Designing a minibinder for lytic murein transglycosylase B

The target is bacterial lytic murein transglycosylase B.

Target sequence: MKPFFITCLLLSNFIFADYSQHQEAQEVIELLVSEHDFDKSYVEAILRSANKQEKILQSMSQPAEFTWTWERYRKLFLEDKRIANGKKFIQDNSELFDRVENEFGVPREIITSILGVETRYGKIQGNYRVLDSLVTLGFDFPRRSKFFKSELIQFFLLTRENNLDINSVEGSYAGAMGYGQFISSSYRNFAVDYDGDGYADLFNSVPDAVASIANYLKIHGWKRGGAIVTKVELNKVSKTFKHQANLNKYIPLKFTEGLNKEYIVQEGDSLLSIAIENDLNVKNLMSLNKIKNKNLIQVGQTIIINVPNDSYFMGDDNFIAITKYNRSHFYAKAVYDLSLEFKN

Starting minibinder: GIDEDELEELASELIEAIDDLLDNGDPETIEKGLEAFSAAAEFLSANGDDEDFEDAYERYSSLYNKAKANPTSSRVANMLQEIFKFFIRL

Predicted structure:
Amino acid sequence: MKPFFITCLLLSNFIFADYSQHQEAQEVIELLVSEHDFDKSYVEAILRSANKQEKILQSMSQPAEFTWTWERYRKLFLEDKRIANGKKFIQDNSELFDRVENEFGVPREIITSILGVETRYGKIQGNYRVLDSLVTLGFDFPRRSKFFKSELIQFFLLTRENNLDINSVEGSYAGAMGYGQFISSSYRNFAVDYDGDGYADLFNSVPDAVASIANYLKIHGWKRGGAIVTKVELNKVSKTFKHQANLNKYIPLKFTEGLNKEYIVQEGDSLLSIAIENDLNVKNLMSLNKIKNKNLIQVGQTIIINVPNDSYFMGDDNFIAITKYNRSHFYAKAVYDLSLEFKN
Amino acid sequence: GIDEDELEELASELIEAIDDLLDNGDPETIEKGLEAFSAAAEFLSANGDDEDFEDAYERYSSLYNKAKANPTSSRVANMLQEIFKFFIRL
Repeated sequence: MKPFFITCLLLSNFIFADYSQHQEAQEVIELLVSEHDFDKSYVEAILRSANKQEKILQSMSQPAEFTWTWERYRKLFLEDKRIANGKKFIQDNSELFDRVENEFGVPREIITSILGVETRYGKIQGNYRVLDSLVTLGFDFPRRSKFFKSELIQFFLLTRENNLDINSVEGSYAGAMGYGQFISSSYRNFAVDYDGDGYADLFNSVPDAVASIANYLKIHGWKRGGAIVTKVELNKVSKTFKHQANLNKYIPLKFTEGLNKEYIVQEGDSLLSIAIENDLNVKNLMSLNKIKNKNLIQVGQTIIINVPNDSYFMGDDNFIAITKYNRSHFYAKAVYDLSLEFKN
Repeated sequence: GIDEDELEELASELIEAIDDLLDNGDPETIEKGLEAFSAAAEFLSANGDDEDFEDAYERYSSLYNKAKANPTSSRVANMLQEIFKFFIRL
């Protein structure tokens, strides 16, 4: 009884190690052959060459339970070198940006901001074999299998269309490629051969990468000269904020940052009591004021406390277009904020 | 709970190491990048359950071993970017 089961498992294990024989691969092979004129032996050879990357599956898992605040998230992306390098990228490519802005209506600062966030202006494009990522996620990750199987089909089409060696293409954990981190379907649908060499090259061609991001935003609703966000004064419109956003089809947005306020130490205060009353961490309060001994504060001393300050915005069509690139509102707001830094 | 100040400090160290690697690829900068990776991986392992602890460092061992075998600024920067993306879920 057990020897027969072990024999079946050994055959299954060998098929599991060979993706061309994997159960989930069969519909992908059939679609590529019957719908897209691929040679069956070619598709099978490519899938046989793919390596399961079980650590990709584990990296799709949730980390320890924590959530980034907007202030901490923003600080990670609005850092001095990313800002300086973005300004240089714009300066070095100003003639290209003149043409792209004229053709697509997307500001150079927005395009550059996306490039900075995604790949440090092309310098960090990812080192995972895209074939391995898509095969692993398409065949061995049930929650997203339908999506990644579709992207794998697109990847076969993409590499044939662009004369790319499918075994050599590298990208992110999830198969995002090039300067702008386009997935296969986005690459096929929105990439632009802007330098006119016959192919949209998002890995090595700055013109193609810049124009492709601009085209992506334009197709996803970017309006020339349009607003991205409009700041709202909550005191004037608090009753109608959500109502006005809904009527005009804006996204209602709220972002919280710390606001430094002066506090004058009162009789009976300690740093601990001040921290408790203001819902602050006493270590942070000491650090903010460069206080090494929590017991050495004096009545009348001015200290700085950092309290939450909410800012409200309406996200316009152009904010929505950025959210098509990445649905995170933190991402889209960080792209916008970083773009402002490029304007001096 | 999670030490949010340590989390932010580690994420900032990953960014700084990436920035330094993009400026130059000398052996000291590369070693600092590998140290930043190790600190981030240890934090993830310590803040998961026991199964996640054993798996967190191995999640990136392929990239880590590849970077150590032929350490270029590009390989180390890409490795750091991947663990950073896991940190913040871009």

All structures and binding effects here are computed, and only experiments could confirm them.

Q: What does the binder substitution D55N do?

A: Predicted affinity falls. Asp55, in helix 3, rests against the target's Gln58, whereas the Asn mutant cannot be placed reliably. The side chains are similar in size, so charge may matter, though a contact with neutral glutamine does not explain why. The starting sequence remains the working design.

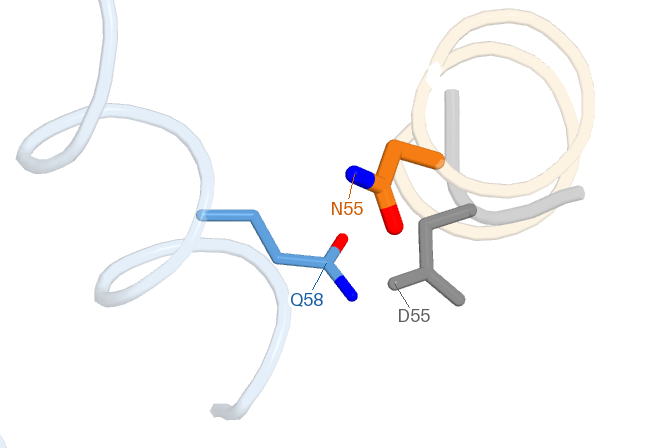
D55N beside target Gln58, with the old side chain gray, the new one orange and target residues blue. These views use one predicted model apiece and draw its polar contacts as dashes; the text counts only contacts that most of the models share.

Q: How does K85F, in helix 4, fare?

A: It ranks better and becomes the working design. Lys85 only grazes target Ser172 and Gln181, and Phe85 only grazes Val117 and Glu118. The benefit may be indirect, since binder Glu8, Phe53 and Leu90 gain packing against target Trp68, Pro63 and Tyr331, respectively.

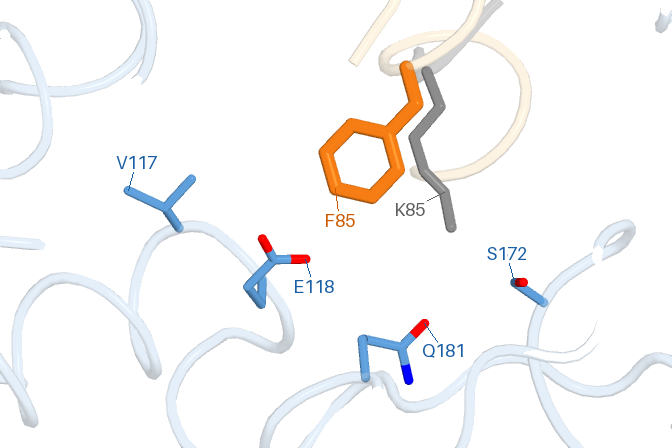
K85F with target Val117, Glu118, Ser172 and Gln181.

Q: What follows from D52A, in helix 3?

A: The mutant is expected to be a much weaker binder and is dropped. Asp52 lies against the target loop at Ser61, Gln62 and Pro63. With Ala, the binding position becomes uncertain, suggesting that a methyl group is too small or too nonpolar here.

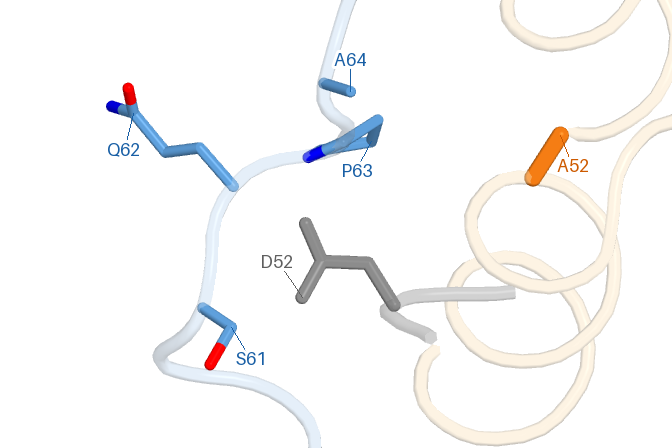
D52A laid onto the earlier pose, with target Ser61, Gln62, Pro63 and Ala64.

Q: What happens with F53W/I88K?

A: The modelled interface deteriorates sharply, and both are discarded. Phe53 in helix 3 touches target Pro63, while Ile88 in helix 4 nestles among Trp68, Tyr73, Leu76 and Phe77. The mutant has no dependable pose. Trp could crowd the loop, or Lys could bury a charge in a hydrophobic patch; the pair cannot tell us which.

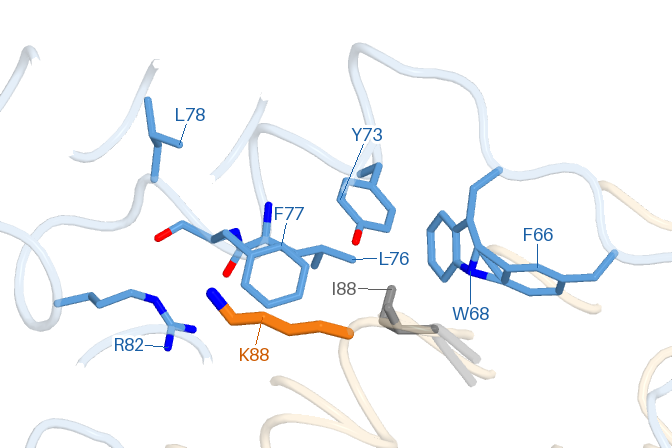
I88K laid onto the earlier pose, with nearby target residues including Trp68, Tyr73, Leu76 and Phe77.

Q: What is the effect of D23A, in helix 1?

A: The ranking barely moves, so Asp23 stays. Its salt bridge to target Lys81 disappears, Ala finds no steady partner, and binder Glu8, Phe86 and Leu90 lose some packing. The bridge seems dispensable, as ion pairs competing with water often are.

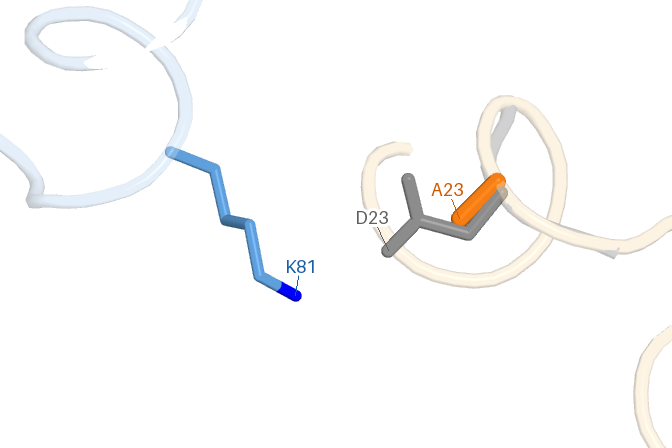
D23A beside target Lys81.

Q: And D23Y, at the same position?

A: Predicted affinity drops steeply, and Asp23 again stays. Tyr trades the bridge for a hydrogen bond to target Asn85 and packing on Lys123. Binder Asp20 pairs with Lys81 instead, and Ile2 reaches Phe66, while Leu90 leaves target Tyr73. Since Ala is tolerated, the ring's bulk is a likelier cause than the lost charge, although the contacts do not establish this.

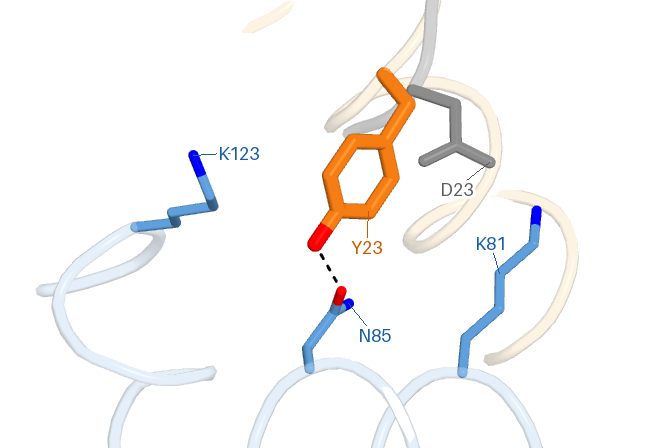
D23Y with target Lys81, Asn85 and Lys123.

Q: How does E8R, in helix 1, compare?

A: It ranks far worse and is set aside. Glu8 packs against target Trp68 and Arg72 and forms a salt bridge with the latter. The Arg mutant yields no trustworthy complex, plausibly because attraction to Arg72 turns into repulsion.

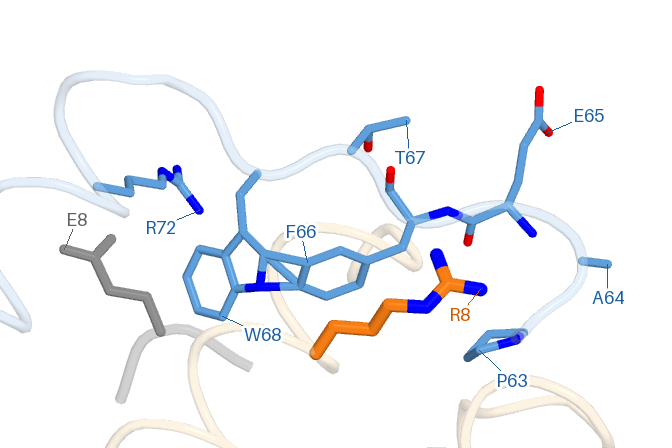
E8R laid onto the earlier pose, with target Pro63 through Trp68 and Arg72.

Q: What does F53Y do?

A: A much weaker binder is expected, so Phe53 is retained. Its ring sits against target Pro63, and adding a hydroxyl leaves the pose unresolved. The site may lack room or a partner for that polar group. Limited room would also fit the earlier mutant containing Trp53.

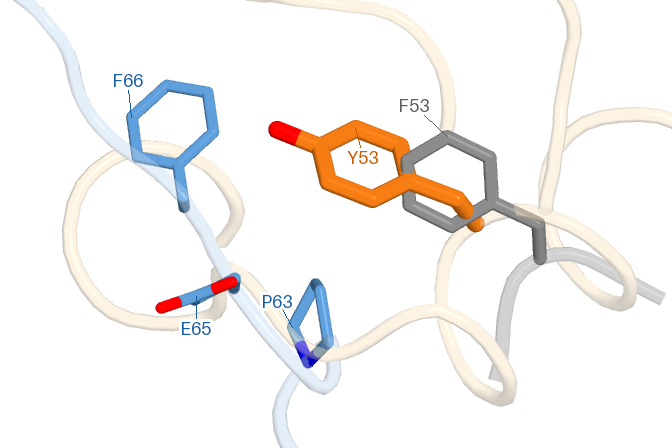
F53Y laid onto the earlier pose, with target Pro63, Glu65 and Phe66.

Q: What comes of E82D/L90M?

A: The modelled interface improves, and both join the working design. In helix 4, the shorter Asp82 keeps Glu's packing on target Tyr128 and adds a hydrogen bond to it. At the binder's tail, Leu90 touches target Tyr73, Phe77 and Tyr331, whereas flexible Met meets Phe66. Binder Ile88 also gains a backbone hydrogen bond to Trp68, and Arg89 a hydrogen bond to Tyr173. Either substitution could be responsible.

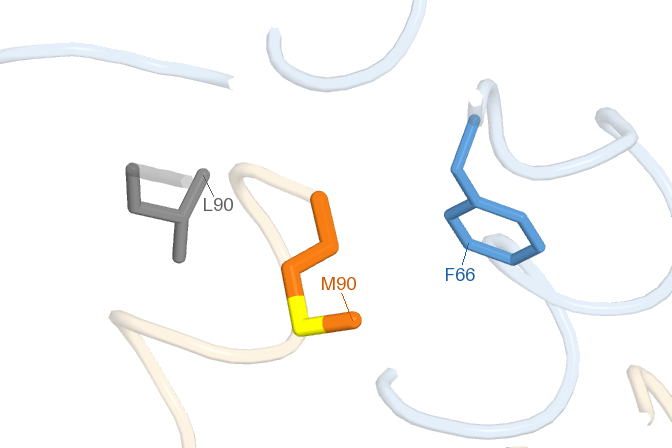
L90M near target Phe66, with the old binder laid onto the new pose.

Q: How does E4M/F87L perform?

A: Predicted affinity rises, and the pair is carried forward. In helix 1, Glu4 packs on target Phe66, while Met4 lies against Thr67 and Trp68; the backbone hydrogen bond to Arg72 persists. In helix 4, Leu87 preserves Phe87's backbone bond to Trp68 and adds packing on Phe66. Binder Ile2 and Phe53 gain contact with Glu65 and Phe66, respectively, though Ile88 loses its backbone bond. Aliphatic side chains may suit this aromatic loop, but neither substitution can be credited alone.

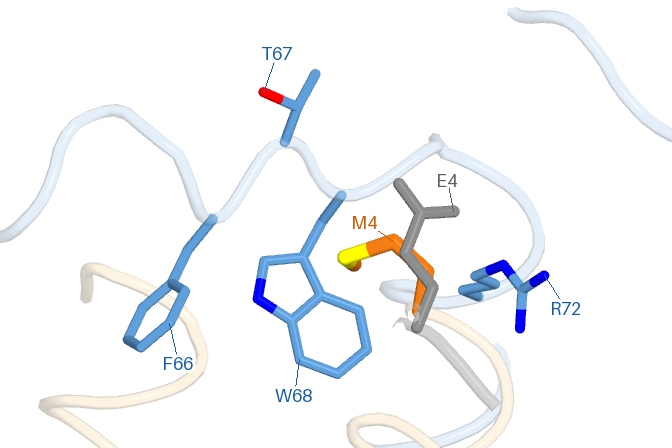
E4M with target Phe66, Thr67, Trp68 and Arg72.

Q: What about K66D, in helix 3?

A: This mutant is expected to be a stronger binder and becomes the working design. Lys66 has no lasting target contact, but Asp66 forms a salt bridge with target Lys55, probably replacing repulsion with attraction. Binder Glu58 gains a hydrogen bond to target Gln58, and Met4 reaches target Phe66, while Asp82 loses its packing on Tyr128.

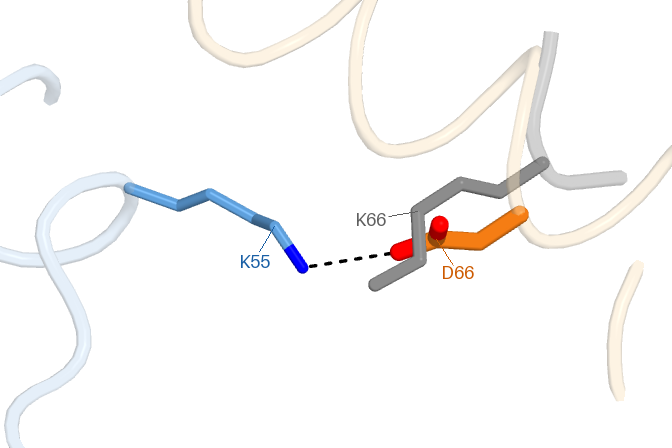
K66D beside target Lys55.

Q: What does I88T change?

A: Predicted affinity is essentially level, and Ile88 stays. Ile touches target Trp68 and Phe77, whereas the smaller Thr keeps only Trp68. Binder Met90 gains contact with Glu118. The position apparently tolerates a modestly polar side chain branched like Ile.

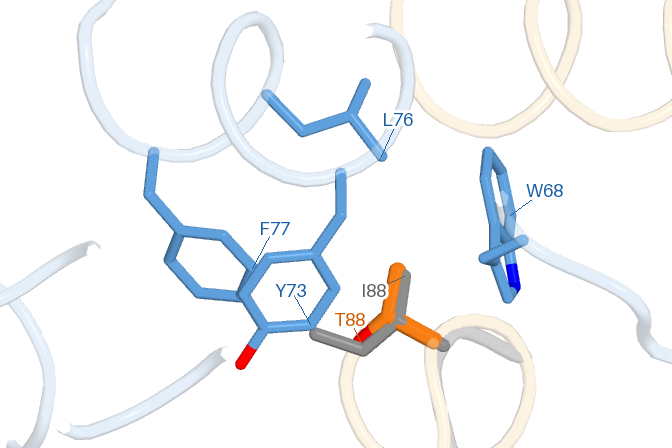
I88T with target Trp68, Tyr73, Leu76 and Phe77.

Q: What is the result of L22P/N78D?

A: The modelled interface deteriorates greatly, and neither is kept. Pro22 retains Leu's contacts with target Lys123 and Ile124 but loses Arg120. In helix 4, Asp78 keeps Asn's interactions with Gly126 and Asn127 and adds a hydrogen bond to Asn127, but loses Ile124. Binder Asp23 switches from Lys81 to Lys123, and Met4 and Glu8 shed some packing. Proline may distort helix 1, though the new charge could also contribute.

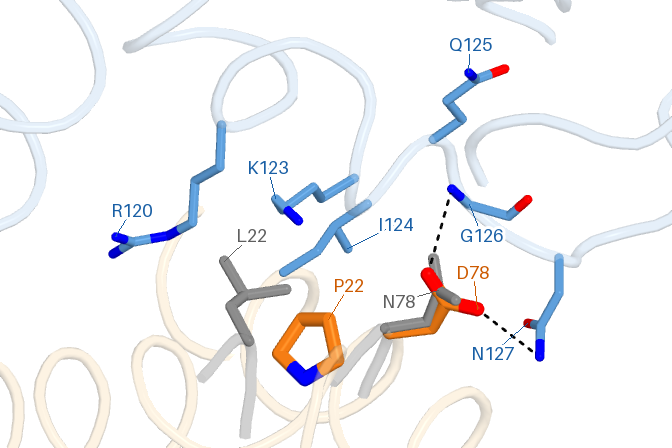
L22P/N78D with target Arg120 and Lys123 through Asn127.

Q: How does Y57M/I88F rank?

A: It ranks worse and is not adopted. In helix 3, Tyr57 has no steady target contact, and Met only brushes target Phe4. Phe88 extends Ile's contacts from Trp68 and Phe77 to Tyr73 and Leu76, and binder Leu44 reaches Phe66. However, Met4 loses Phe66 and Thr67, and Glu8 loses Trp68. The larger ring may displace helix 1, or removing Tyr57 may unsettle the binder's fold.

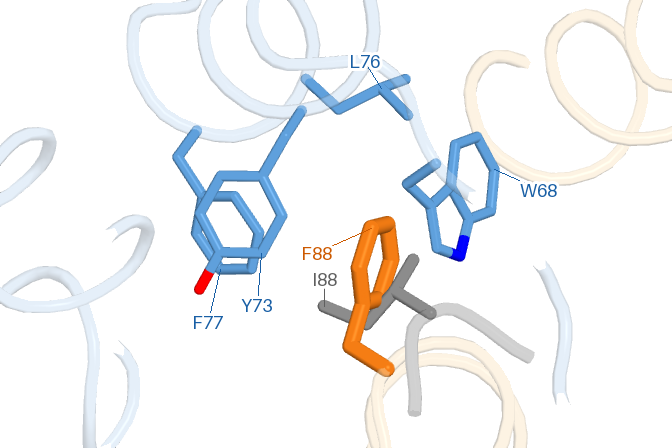
I88F with target Trp68, Tyr73, Leu76 and Phe77.

Q: What does R75A, in helix 4, do?

A: The modelled interface is about as good as before, and Arg75 remains. Both Arg and Ala merely skim target Asn127, so this side chain probably contributes little.

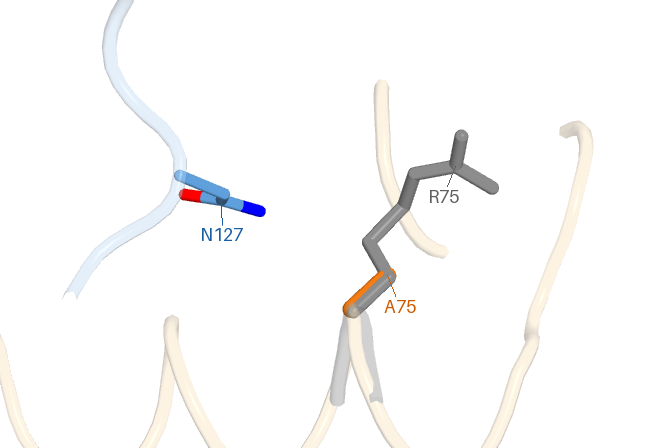
R75A beside target Asn127.

The best design overall carries E4M/K66D/E82D/K85F/F87L/L90M. It ranks far better than the start, with a confidently predicted interface.

Final sequence: GIDMDELEELASELIEAIDDLLDNGDPETIEKGLEAFSAAAEFLSANGDDEDFEDAYERYSSLYNDAKANPTSSRVANMLQDIFFFLIRM

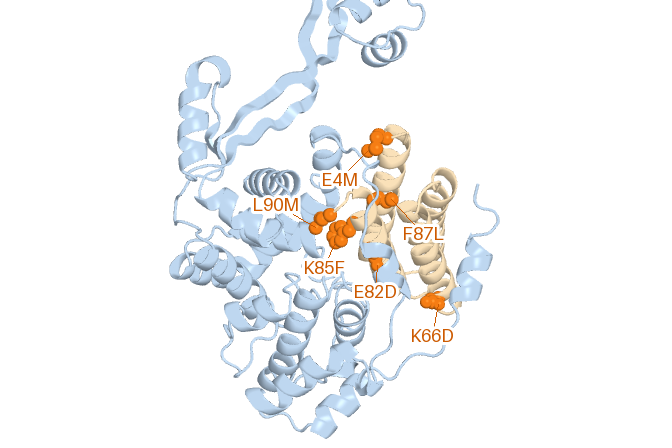
The final complex, with the target pale blue, the binder pale orange and side chains that differ from the start as orange spheres.

The predictions favor hydrophobic coverage of the target's Phe66, Trp68, Leu76 and Phe77, shared among binder Met4, Leu7, Ala11, Phe84, Leu87 and Ile88. Binder Phe53 fits the Pro63 loop, Leu22 lies against Ile124, and Met90 ends up by Phe77, Val117 and Tyr331. Phe is preferred to Lys at position 85 despite little direct contact.

Around this core, the models favor acidic binder residues: Glu8 facing Arg72, Asp66 facing Lys55, Asp52 in helix 3, Asp55 by Gln58 and, less certainly, Asp82 by Tyr128. They tolerate Ala at 23 or 75 and Thr at 88. They argue against Arg at 8, Tyr at 23 or 53, Ala at 52 and Asn at 55. Pro at 22 and Lys or Phe at 88 also look risky, although each appears only alongside another substitution.